# Fitting a minibinder to a fungal glutathione S-transferase

This site asks a binder to cover greasy and polar surfaces at once. Tryptophan rings lie among charged side chains and loops with exposed backbone, and any polar group that gives up water needs a new partner. The target is a glutathione S-transferase from Basidiomycota, and the binder is a 65-residue minibinder with three helices.

Target sequence: MSSPSPKAIQFYTAGTPNGQKVSIFLEELKAAYGLEYGFQGLSFAKNEQKEPWFLEINPNGRIPAIVDHNRNDFKVFESAAILLYLAQHYDKERRFSFDPSSDEYNEALQWIFFAHGGIGPMQGQANHFYRYAPEKIPYGIKRYQDETRRLYSVLESRLTGREYLAGPGKGTYSIVDISTWPWVLWHPWAGIESIADEFPNLEKWLRRIQERPQVAAGLNVPTPYKPPKSKEEEEEAATAGRAWIMGGGDKKD

Starting binder: SAEVDFDDLDPFEAMHAFREAMERLNAPDADEISPEERARLERIVDQAAAFFGMTKDELADFVRR

Predicted complex (target, then binder):
């Protein structure tokens, strides 16, 4: 059919920090260039990430992933690779990225891999041991929370005198920030309840980026965003809900 | 027939599986769910609660609008 593809980029995602990197950048590209995209939230209750059609897009069976219908259905998986791919083909004015021949580009790659290979995996393990492991393992919790804080301290130092992680001077808002920001946003979910006192530059950077309309829009893909809570905050909410349950199982308002 | 293996999910995927199951079980047309599918969805809810260390009612408070 010669009609325009309903969506030029098809984006497979869920409400996770890795998915949010890509949805935020797609919204930034939409606002800046009019890039259209479609999206589908994968159902983990139905094991959609394991279905043959999705494994042909990402053999590792994880979100996010894209299919670029403008470029012969080219498939990209790994959140950082997706950001670099989108910047290469759709950020022609380099509003969110750097010239590949520049030192700024090579510095940007260092910080993208720092986030992709360090922050995401280590904070992900902190999430696992802190909230999800069926057996509580205090050493595992401490190890990964401590490493997450150490990685935040590297960001904190980088942000001394800067507004953004990459670019000259105070920095330029770019895919480096987009690759990093969703994981930092989710710090309470890993049991790092506050960053303001320990990492004040990181807190300012977090709030600065959060004010962007495109960031808010990207957080709502595929479904409305709910702010992360620590277990302590969840326990407080559950105590209120347990009072409702104890009162006869009906919601009490 | 596709059972969810919670050992294979990360915490975000597990929370989403839980939310999906709860939303389906609480949907206006929940009485149309087959007994077999209802049992599968309830196993998802029970497994998520076990892995997160919470009752299903406590965990449900986080998926309510």
């Amino acid at each position: 059919m010669s009609s325009p593809s309903p969506k030029a980029i098809q984006f497979y995602t869920a409400g996770t920090p890795n998915g949010q990197k890509v949805s935020i950048f797609l919204e930034e590209l939409k606002a800046a260039y009019g890039l259209e995209y479609g999206f589908q939230g994968l159902s983990f209750a139905k094991n959609e990430q394991k279905e043959p059609w999705f494994l042909e897009i990402n053999p590792n069976g994880r979100i996010p992933a894209i299919v670029d219908h403008n470029r012969n259905d080219f498939k990209v998986f790994e959140s950082a690779a997706i950001l670099l791919y989108l910047a290469q083909h759709y950020d022609k004015e380099r509003r969110f990225s750097f010239d590949p021949s520049s030192d700024e580009y090579n510095e940007a790659l260092q910080w993208i891999f720092f986030a992709h290979g360090g922050i995401g995996p280590m904070q992900g393990q902190a999430n696992h041991f802190y909230r999800y492991a069926p057996e509580k393992i205090p050493y595992g919790i401490k190890r990964y929370q401590d490493e997450t804080r150490r990685l935040y301290s590297v960001l904190e130092s980088r942000l001394t005198g800067r507004e953004y992680l990459a670019g000259p001077g105070k920095g330029t808002y770019s895919i480096v920030d987009i690759s990093t920001w969703p994981w930092v946003l989710w710090h309470p979910w890993a049991g790092i309840e506050s960053i303001a006192d320990e990492f004040p530059n990181l807190e300012k950077w977090l709030r600065r980026i959060q004010e962007r309309p495109q960031v808010a829009a990207g957080l709502n893909v595929p479904t409305p965003y709910k702010p992360p809570k620590s277990k302590e905050e969840e326990e407080e909410a559950a105590t209120a809900g347990r009072a409702w349950i104890m009162g006869g199982g009906d919601k009490k308002d | 027939s596709a059972e969810v293996d919670f050992d294979d999910l990360d915490p975000f995927e597990a929370m989403h599986a839980f939310r999906e199951a709860m939303e389906r079980l609480n949907a206006p047309d929940a009485d149309e769910i087959s007994p077999e599918e209802r049992a599968r969805l309830e196993r998802i809810v029970d497994q998520a609660a076990a892995f997160f260390g919470m009752t299903k009612d406590e965990l449900a408070d986080f998926v309510r609008r």

All structures and changes in binding here are computed, and none is measured. Each round makes one or more replacements in the binder and compares the variant with the parent, the best design up to that point.

## 1. What does R65S do at the binder's C-terminus?

Result: Predicted affinity rises, and the variant becomes the parent. Arg65 only grazes the target's Lys226, whereas Ser65 forms a backbone hydrogen bond to it. Removing a long, positive side chain beside a lysine may let the chain end settle closer.

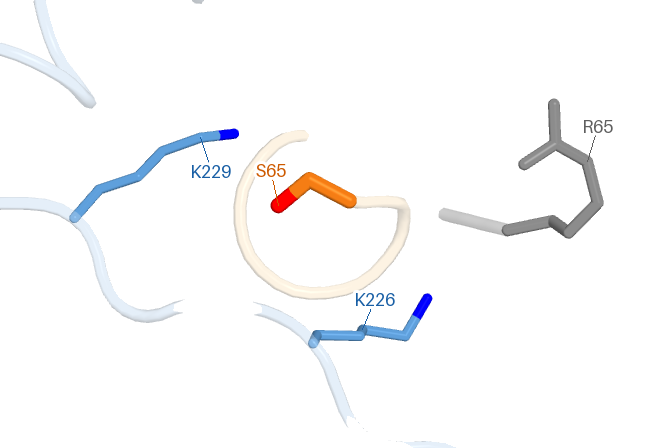
R65S near target Lys226 and Lys229, with the old binder laid onto the new pose, the old side chain gray, the new one orange and target residues blue. Only one of the repeated predictions is pictured each time, with dashes for its possible hydrogen bonds; only those that persist from model to model count as bonds in the text.

## 2. How does V4N fare in the opening loop?

Result: Predicted binding is much weaker, so the parent stays. Val4 rests against target Ala45, but the asparagine variant cannot be placed reliably. A polar amide is probably a poor substitute in this small hydrophobic contact.

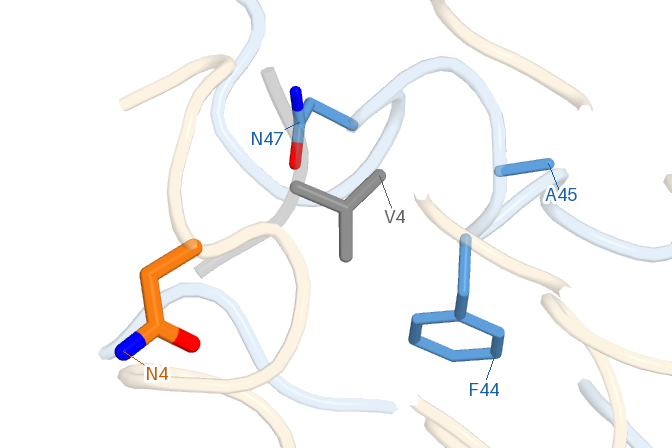
V4N beside target Phe44, Ala45 and Asn47, with the variant laid onto the parent's pose.

## 3. What follows from D8L, in the opening loop, with F12I, in helix 1?

Result: The pair is expected to hurt and is dropped. Leu8 cannot keep Asp8's salt bridge to target Lys50. Phe12 lies against target Thr16, Pro17, Trp183, Trp186 and Trp189, and Ile12 keeps all but Trp183. Several binder contacts with target Tyr132 also disappear, while others form at Arg131 and Ala133. The cost cannot be assigned to either replacement alone.

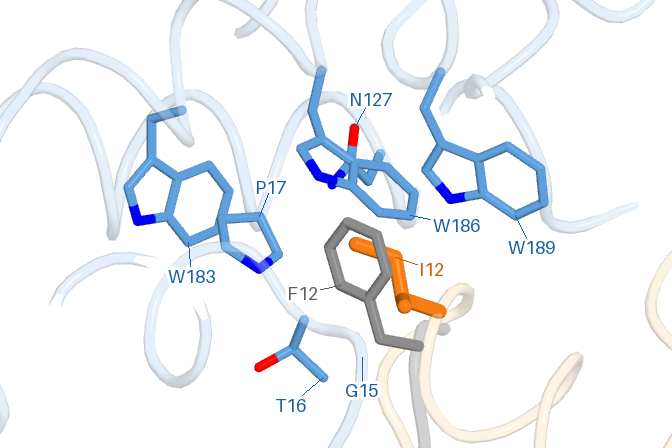
F12I among target Thr16, Pro17, Trp183, Trp186 and Trp189.

## 4. What do E3D, in the opening loop, and P11D, at the start of helix 1, do together?

Result: Predicted affinity is higher, and both are carried forward. Asp3 preserves Glu3's backbone hydrogen bond to target Asn47. Pro11 touches target Asn127, His128, Tyr132 and Trp189; Asp11 stays against Asn127 and hydrogen-bonds to Trp189. A carboxylate can accept a bond from the indole NH, and aspartate suits the start of a helix. That is a plausible source of the gain, though neither replacement is tested alone.

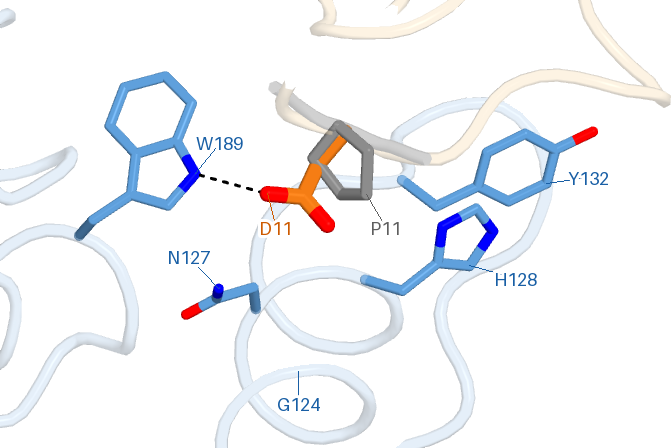
P11D with target Asn127, His128, Tyr132 and Trp189.

## 5. What happens with F12L in helix 1?

Result: Predicted affinity is essentially unchanged, and the parent keeps Phe12. Leucine loses target Trp183 but still meets Thr16, Pro17, Trp186 and Trp189, so an aromatic ring seems optional here. Ile12 makes the same contacts, which suggests that the setback in round 3 comes from D8L or from isoleucine's different shape.

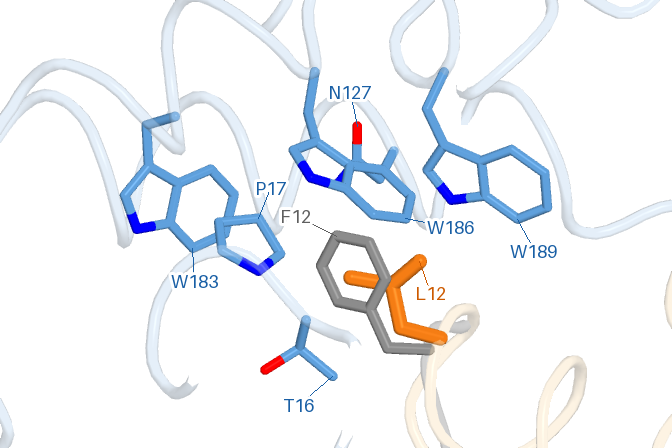
F12L beside target Thr16, Pro17, Trp183, Trp186 and Trp189.

## 6. How does the binder respond to D10E, just before helix 1, and E20M, within it?

Result: Predicted affinity falls sharply, and neither is kept. In the parent, Asp10 forms a salt bridge with target Arg62, and Glu20 hydrogen-bonds to target Ser43. The variant has no dependable modelled position. Methionine gives up a carboxylate while Glu10 only moves one outward, making E20M the likelier cause, but the two are not separated.

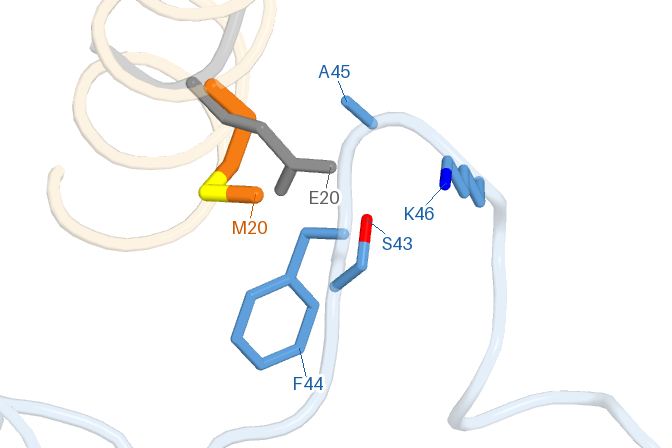
E20M near target Ser43, Phe44, Ala45 and Lys46, with the variant laid onto the parent's pose.

## 7. What comes of D7Q, in the opening loop, with A17E, in helix 1?

Result: Predicted binding is far weaker, and the parent stands. Asp7 merely brushes target Tyr132, and Gln7 finds no lasting partner. Glu17 keeps Ala17's contacts with target Phe44 and Ala45, hydrogen-bonds to their backbone and reaches Ser43. However, the binder moves, losing contacts with target Asn47 and Gly15. The larger side chain may gain its bonds by displacing the helix, though D7Q could contribute.

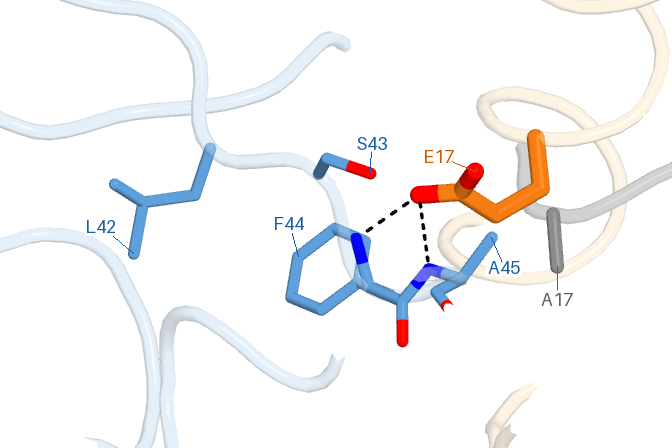
A17E beside target Leu42, Ser43, Phe44 and Ala45.

## 8. What is the effect of F52V in helix 2?

Result: The replacement is expected to help, and this variant is the new parent. Phe52 lies against target Arg131 and Trp189, with a backbone hydrogen bond to Lys231. Val52 keeps Trp189 and makes its backbone bond to Arg131. The binder repositions, bringing its Met22 against target Trp244 and Ile245 and its Asp8 against target Lys50. The smaller side chain apparently allows a better overall fit.

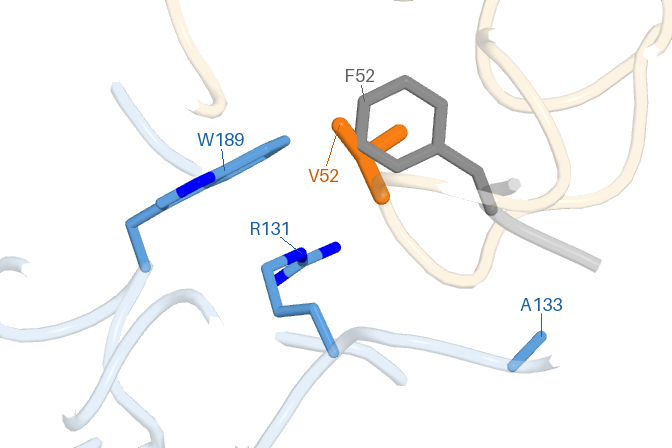
F52V with target Arg131, Ala133 and Trp189.

## 9. What does V4A do in the opening loop?

Result: Predicted affinity is much lower, so Val4 remains. Ala4 still touches target Ala45 and even adds a hydrogen bond between the backbones. Yet the binder shifts, and its Asp8 loses the salt bridge to target Lys50. Taken with V4N, this suggests that both valine's bulk and its nonpolar character help position the loop.

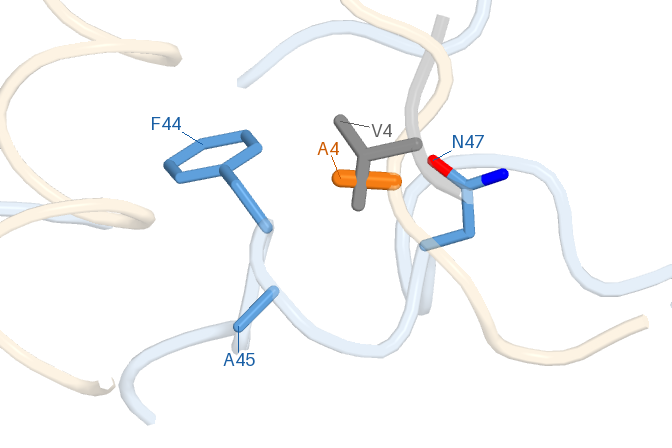
V4A near target Phe44, Ala45 and Asn47.

## 10. How do D57E, in helix 3, and R64K, in the tail, fare together?

Result: Predicted binding holds about level, and the parent is retained. Glu57 stays against target Ala238, Gly241 and Arg242 but lacks Asp57's salt bridge to Arg242. Lys64 reproduces Arg64's backbone hydrogen bond to target Lys226 and its contact with Trp244. The salt bridge seems to add little, unless the lysine offsets its loss.

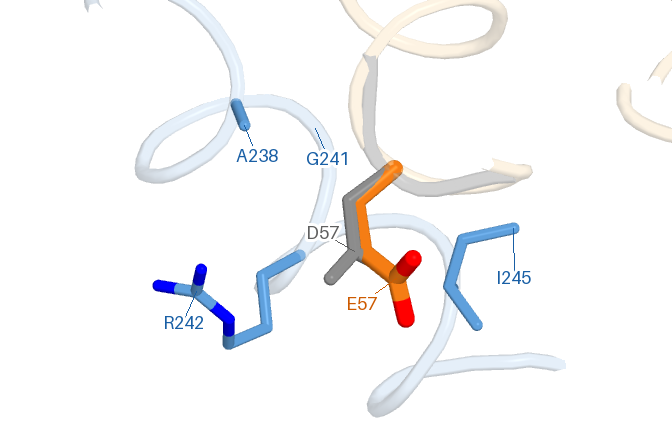
D57E beside target Ala238, Gly241, Arg242 and Ile245.

## 11. What happens with R64S in the tail?

Result: Predicted affinity hardly moves, and Arg64 stays. Serine holds neither target Lys226 nor Trp244, but the binder's Asp61 takes up a backbone hydrogen bond to Lys226. That exchange may explain why the long side chain is dispensable.

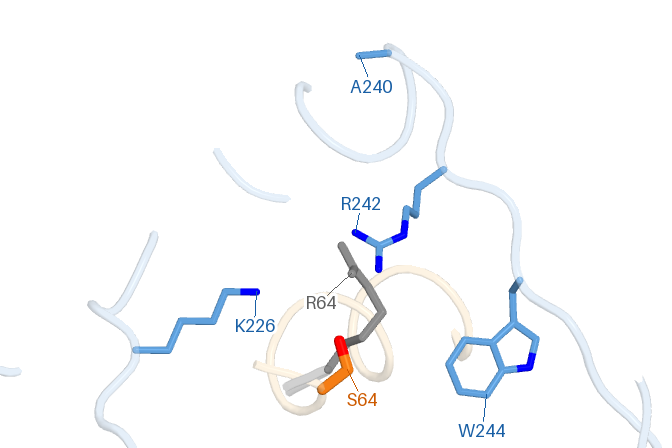
R64S with target Lys226, Ala240, Arg242 and Trp244.

## 12. What does A60L do in helix 3?

Result: Predicted binding weakens greatly, and the replacement is discarded. Ala60 nestles against target Gly241, Trp244 and Ile245, while Leu60 makes no stable contact. The binder moves and also loses contacts with target Ala133 and Pro134. A glycine lets a neighbouring helix approach closely, probably leaving room for little more than a methyl group.

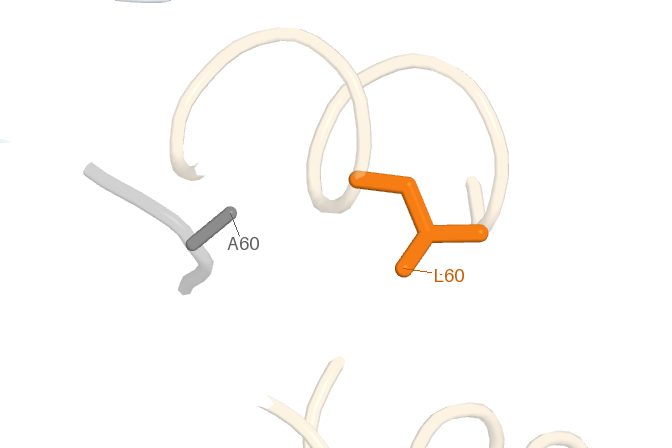
A60L, with the old binder laid onto the new pose and no target residue near enough to draw.

## 13. What follows from V4G, in the opening loop, with M54Y, between helices 2 and 3?

Result: The pair is expected to hurt badly, and the parent is unchanged. Gly4 loses valine's contact with target Ala45, and Tyr54 loses methionine's with target Trp189 and Glu234. The binder is displaced, and its Asp11 no longer hydrogen-bonds to Trp189. Given the other results at position 4, glycine could explain the loss alone, so tyrosine's share is unknown.

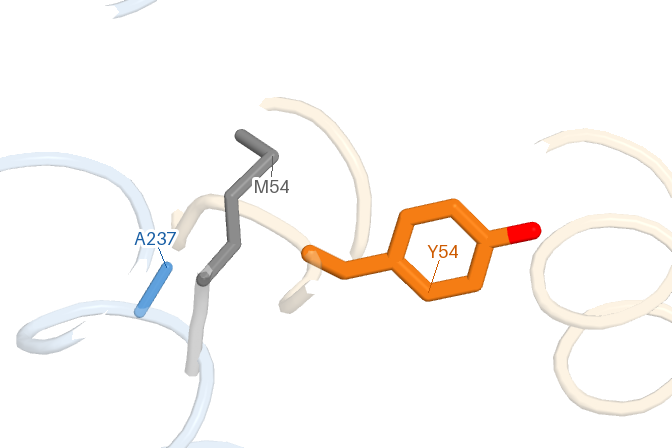
M54Y near target Ala237, with the old binder laid onto the new pose.

## 14. How do F12H, in helix 1, and A60H, in helix 3, act together?

Result: Predicted affinity drops steeply, and neither is carried forward. His12 touches the same target residues as Phe12, whereas His60 loses Ala60's seat at target Gly241, Trp244 and Ile245 as the binder moves. Crowding at position 60 would fit round 12, though burying a polar ring at position 12 may also carry a cost.

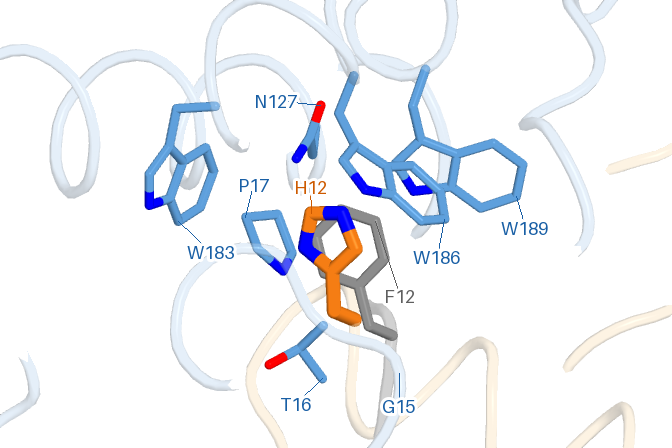
F12H among target Thr16, Pro17, Trp183, Trp186 and Trp189.

## 15. What comes of A60T, in helix 3, with S65N, at the C-terminus?

Result: Predicted binding is considerably weaker, so the parent stays. Thr60 loses alanine's contacts with target Gly241, Trp244 and Ile245. Ser65 only skims target Lys226 in this parent, and Asn65 has no consistent partner. The binder again moves. Even threonine may be too large at position 60, although it is not tested alone.

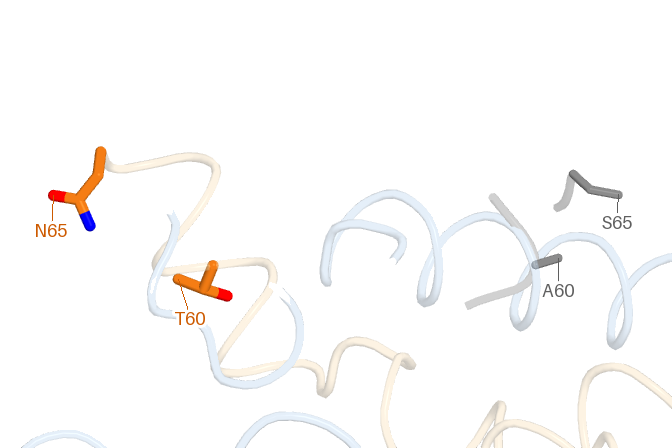
A60T and S65N, with the old binder laid onto the new pose and no target residue near enough to draw.

## 16. What is the effect of M15L in helix 1?

Result: Predicted affinity is far lower, and Met15 is kept. Leucine retains methionine's contact with target Trp189 and adds Trp186. But the binder shifts, losing the hydrogen bond from Asp11 to target Trp189 and the contact between Met22 and target Trp244. Methionine's flexible, unbranched chain may fit where a branched one cannot.

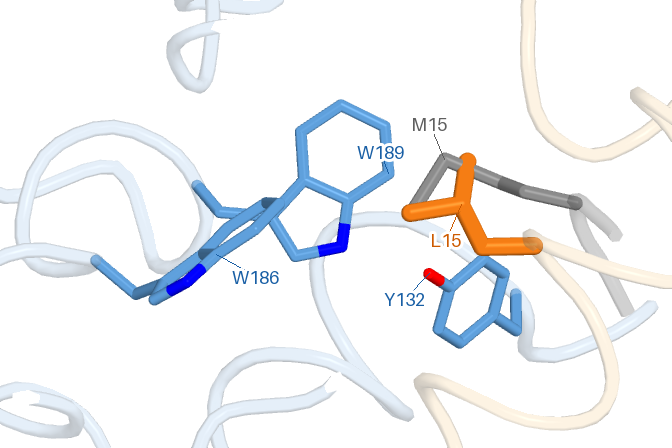
M15L beside target Tyr132, Trp186 and Trp189.

## 17. What do F12S and H16Y do together in helix 1?

Result: Predicted affinity falls a long way, and both are dropped. In the parent, Phe12 covers the target's tryptophan cluster and His16 hydrogen-bonds to the backbone of target Gly15. The variant yields no trustworthy arrangement to inspect. Serine may leave the cluster uncovered, or tyrosine may be too long for histidine's place.

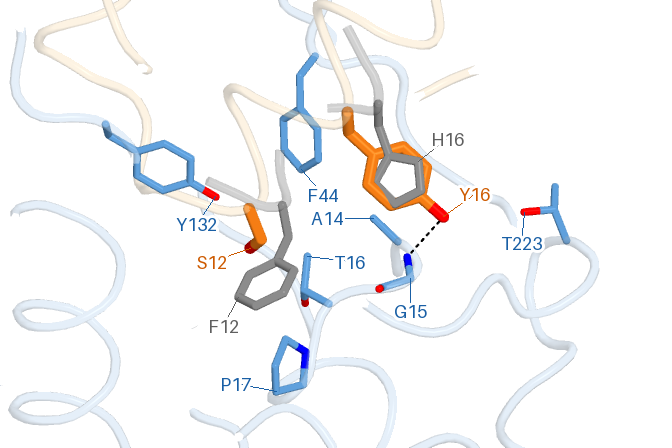
F12S and H16Y near target Ala14, Gly15, Thr16 and Pro17, with the variant laid onto the parent's pose.

## Which design comes out best?

The round 8 variant, carrying E3D, P11D, F52V and R65S, is the best overall. Its predicted binding is much stronger than the starting binder's, and its interface is modelled with confidence.

Final binder: SADVDFDDLDDFEAMHAFREAMERLNAPDADEISPEERARLERIVDQAAAFVGMTKDELADFVRS

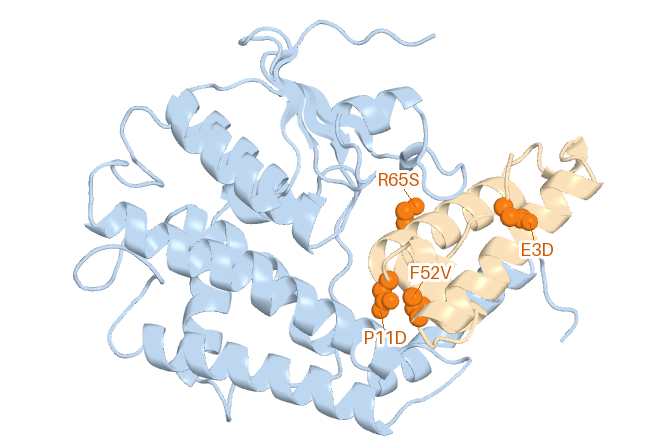
The final complex, with the target pale blue, the binder pale orange and side chains that differ from the start as orange spheres.

## What does this target want from a binder?

The predictions favor nonpolar side chains of carefully matched size. At binder position 12, phenylalanine or leucine suits the patch around target Trp186 and Trp189. Trp189 also favors methionine over leucine at position 15 and valine over phenylalanine at 52. Binder Val4 suits target Ala45, and binder Ala60 suits the close approach to target Gly241, Trp244 and Ile245.

Around these, the favored design pairs binder Asp11 with target Trp189, Asp8 with Lys50, Asp10 and Glu13 with Arg62, His16 with the Gly15 backbone, and Glu20 with the Ser43 to Ala45 loop. These polar pairings are less certain, since none of the binder residues is changed alone. Position 64 is tolerant, and serine is favored over arginine at 65.

The predictions argue against shrinking Val4 or making it polar, against enlarging Ala60 and, more tentatively, against enlarging Ala17. They also warn against trusting a new local contact when it comes at the expense of the fit elsewhere.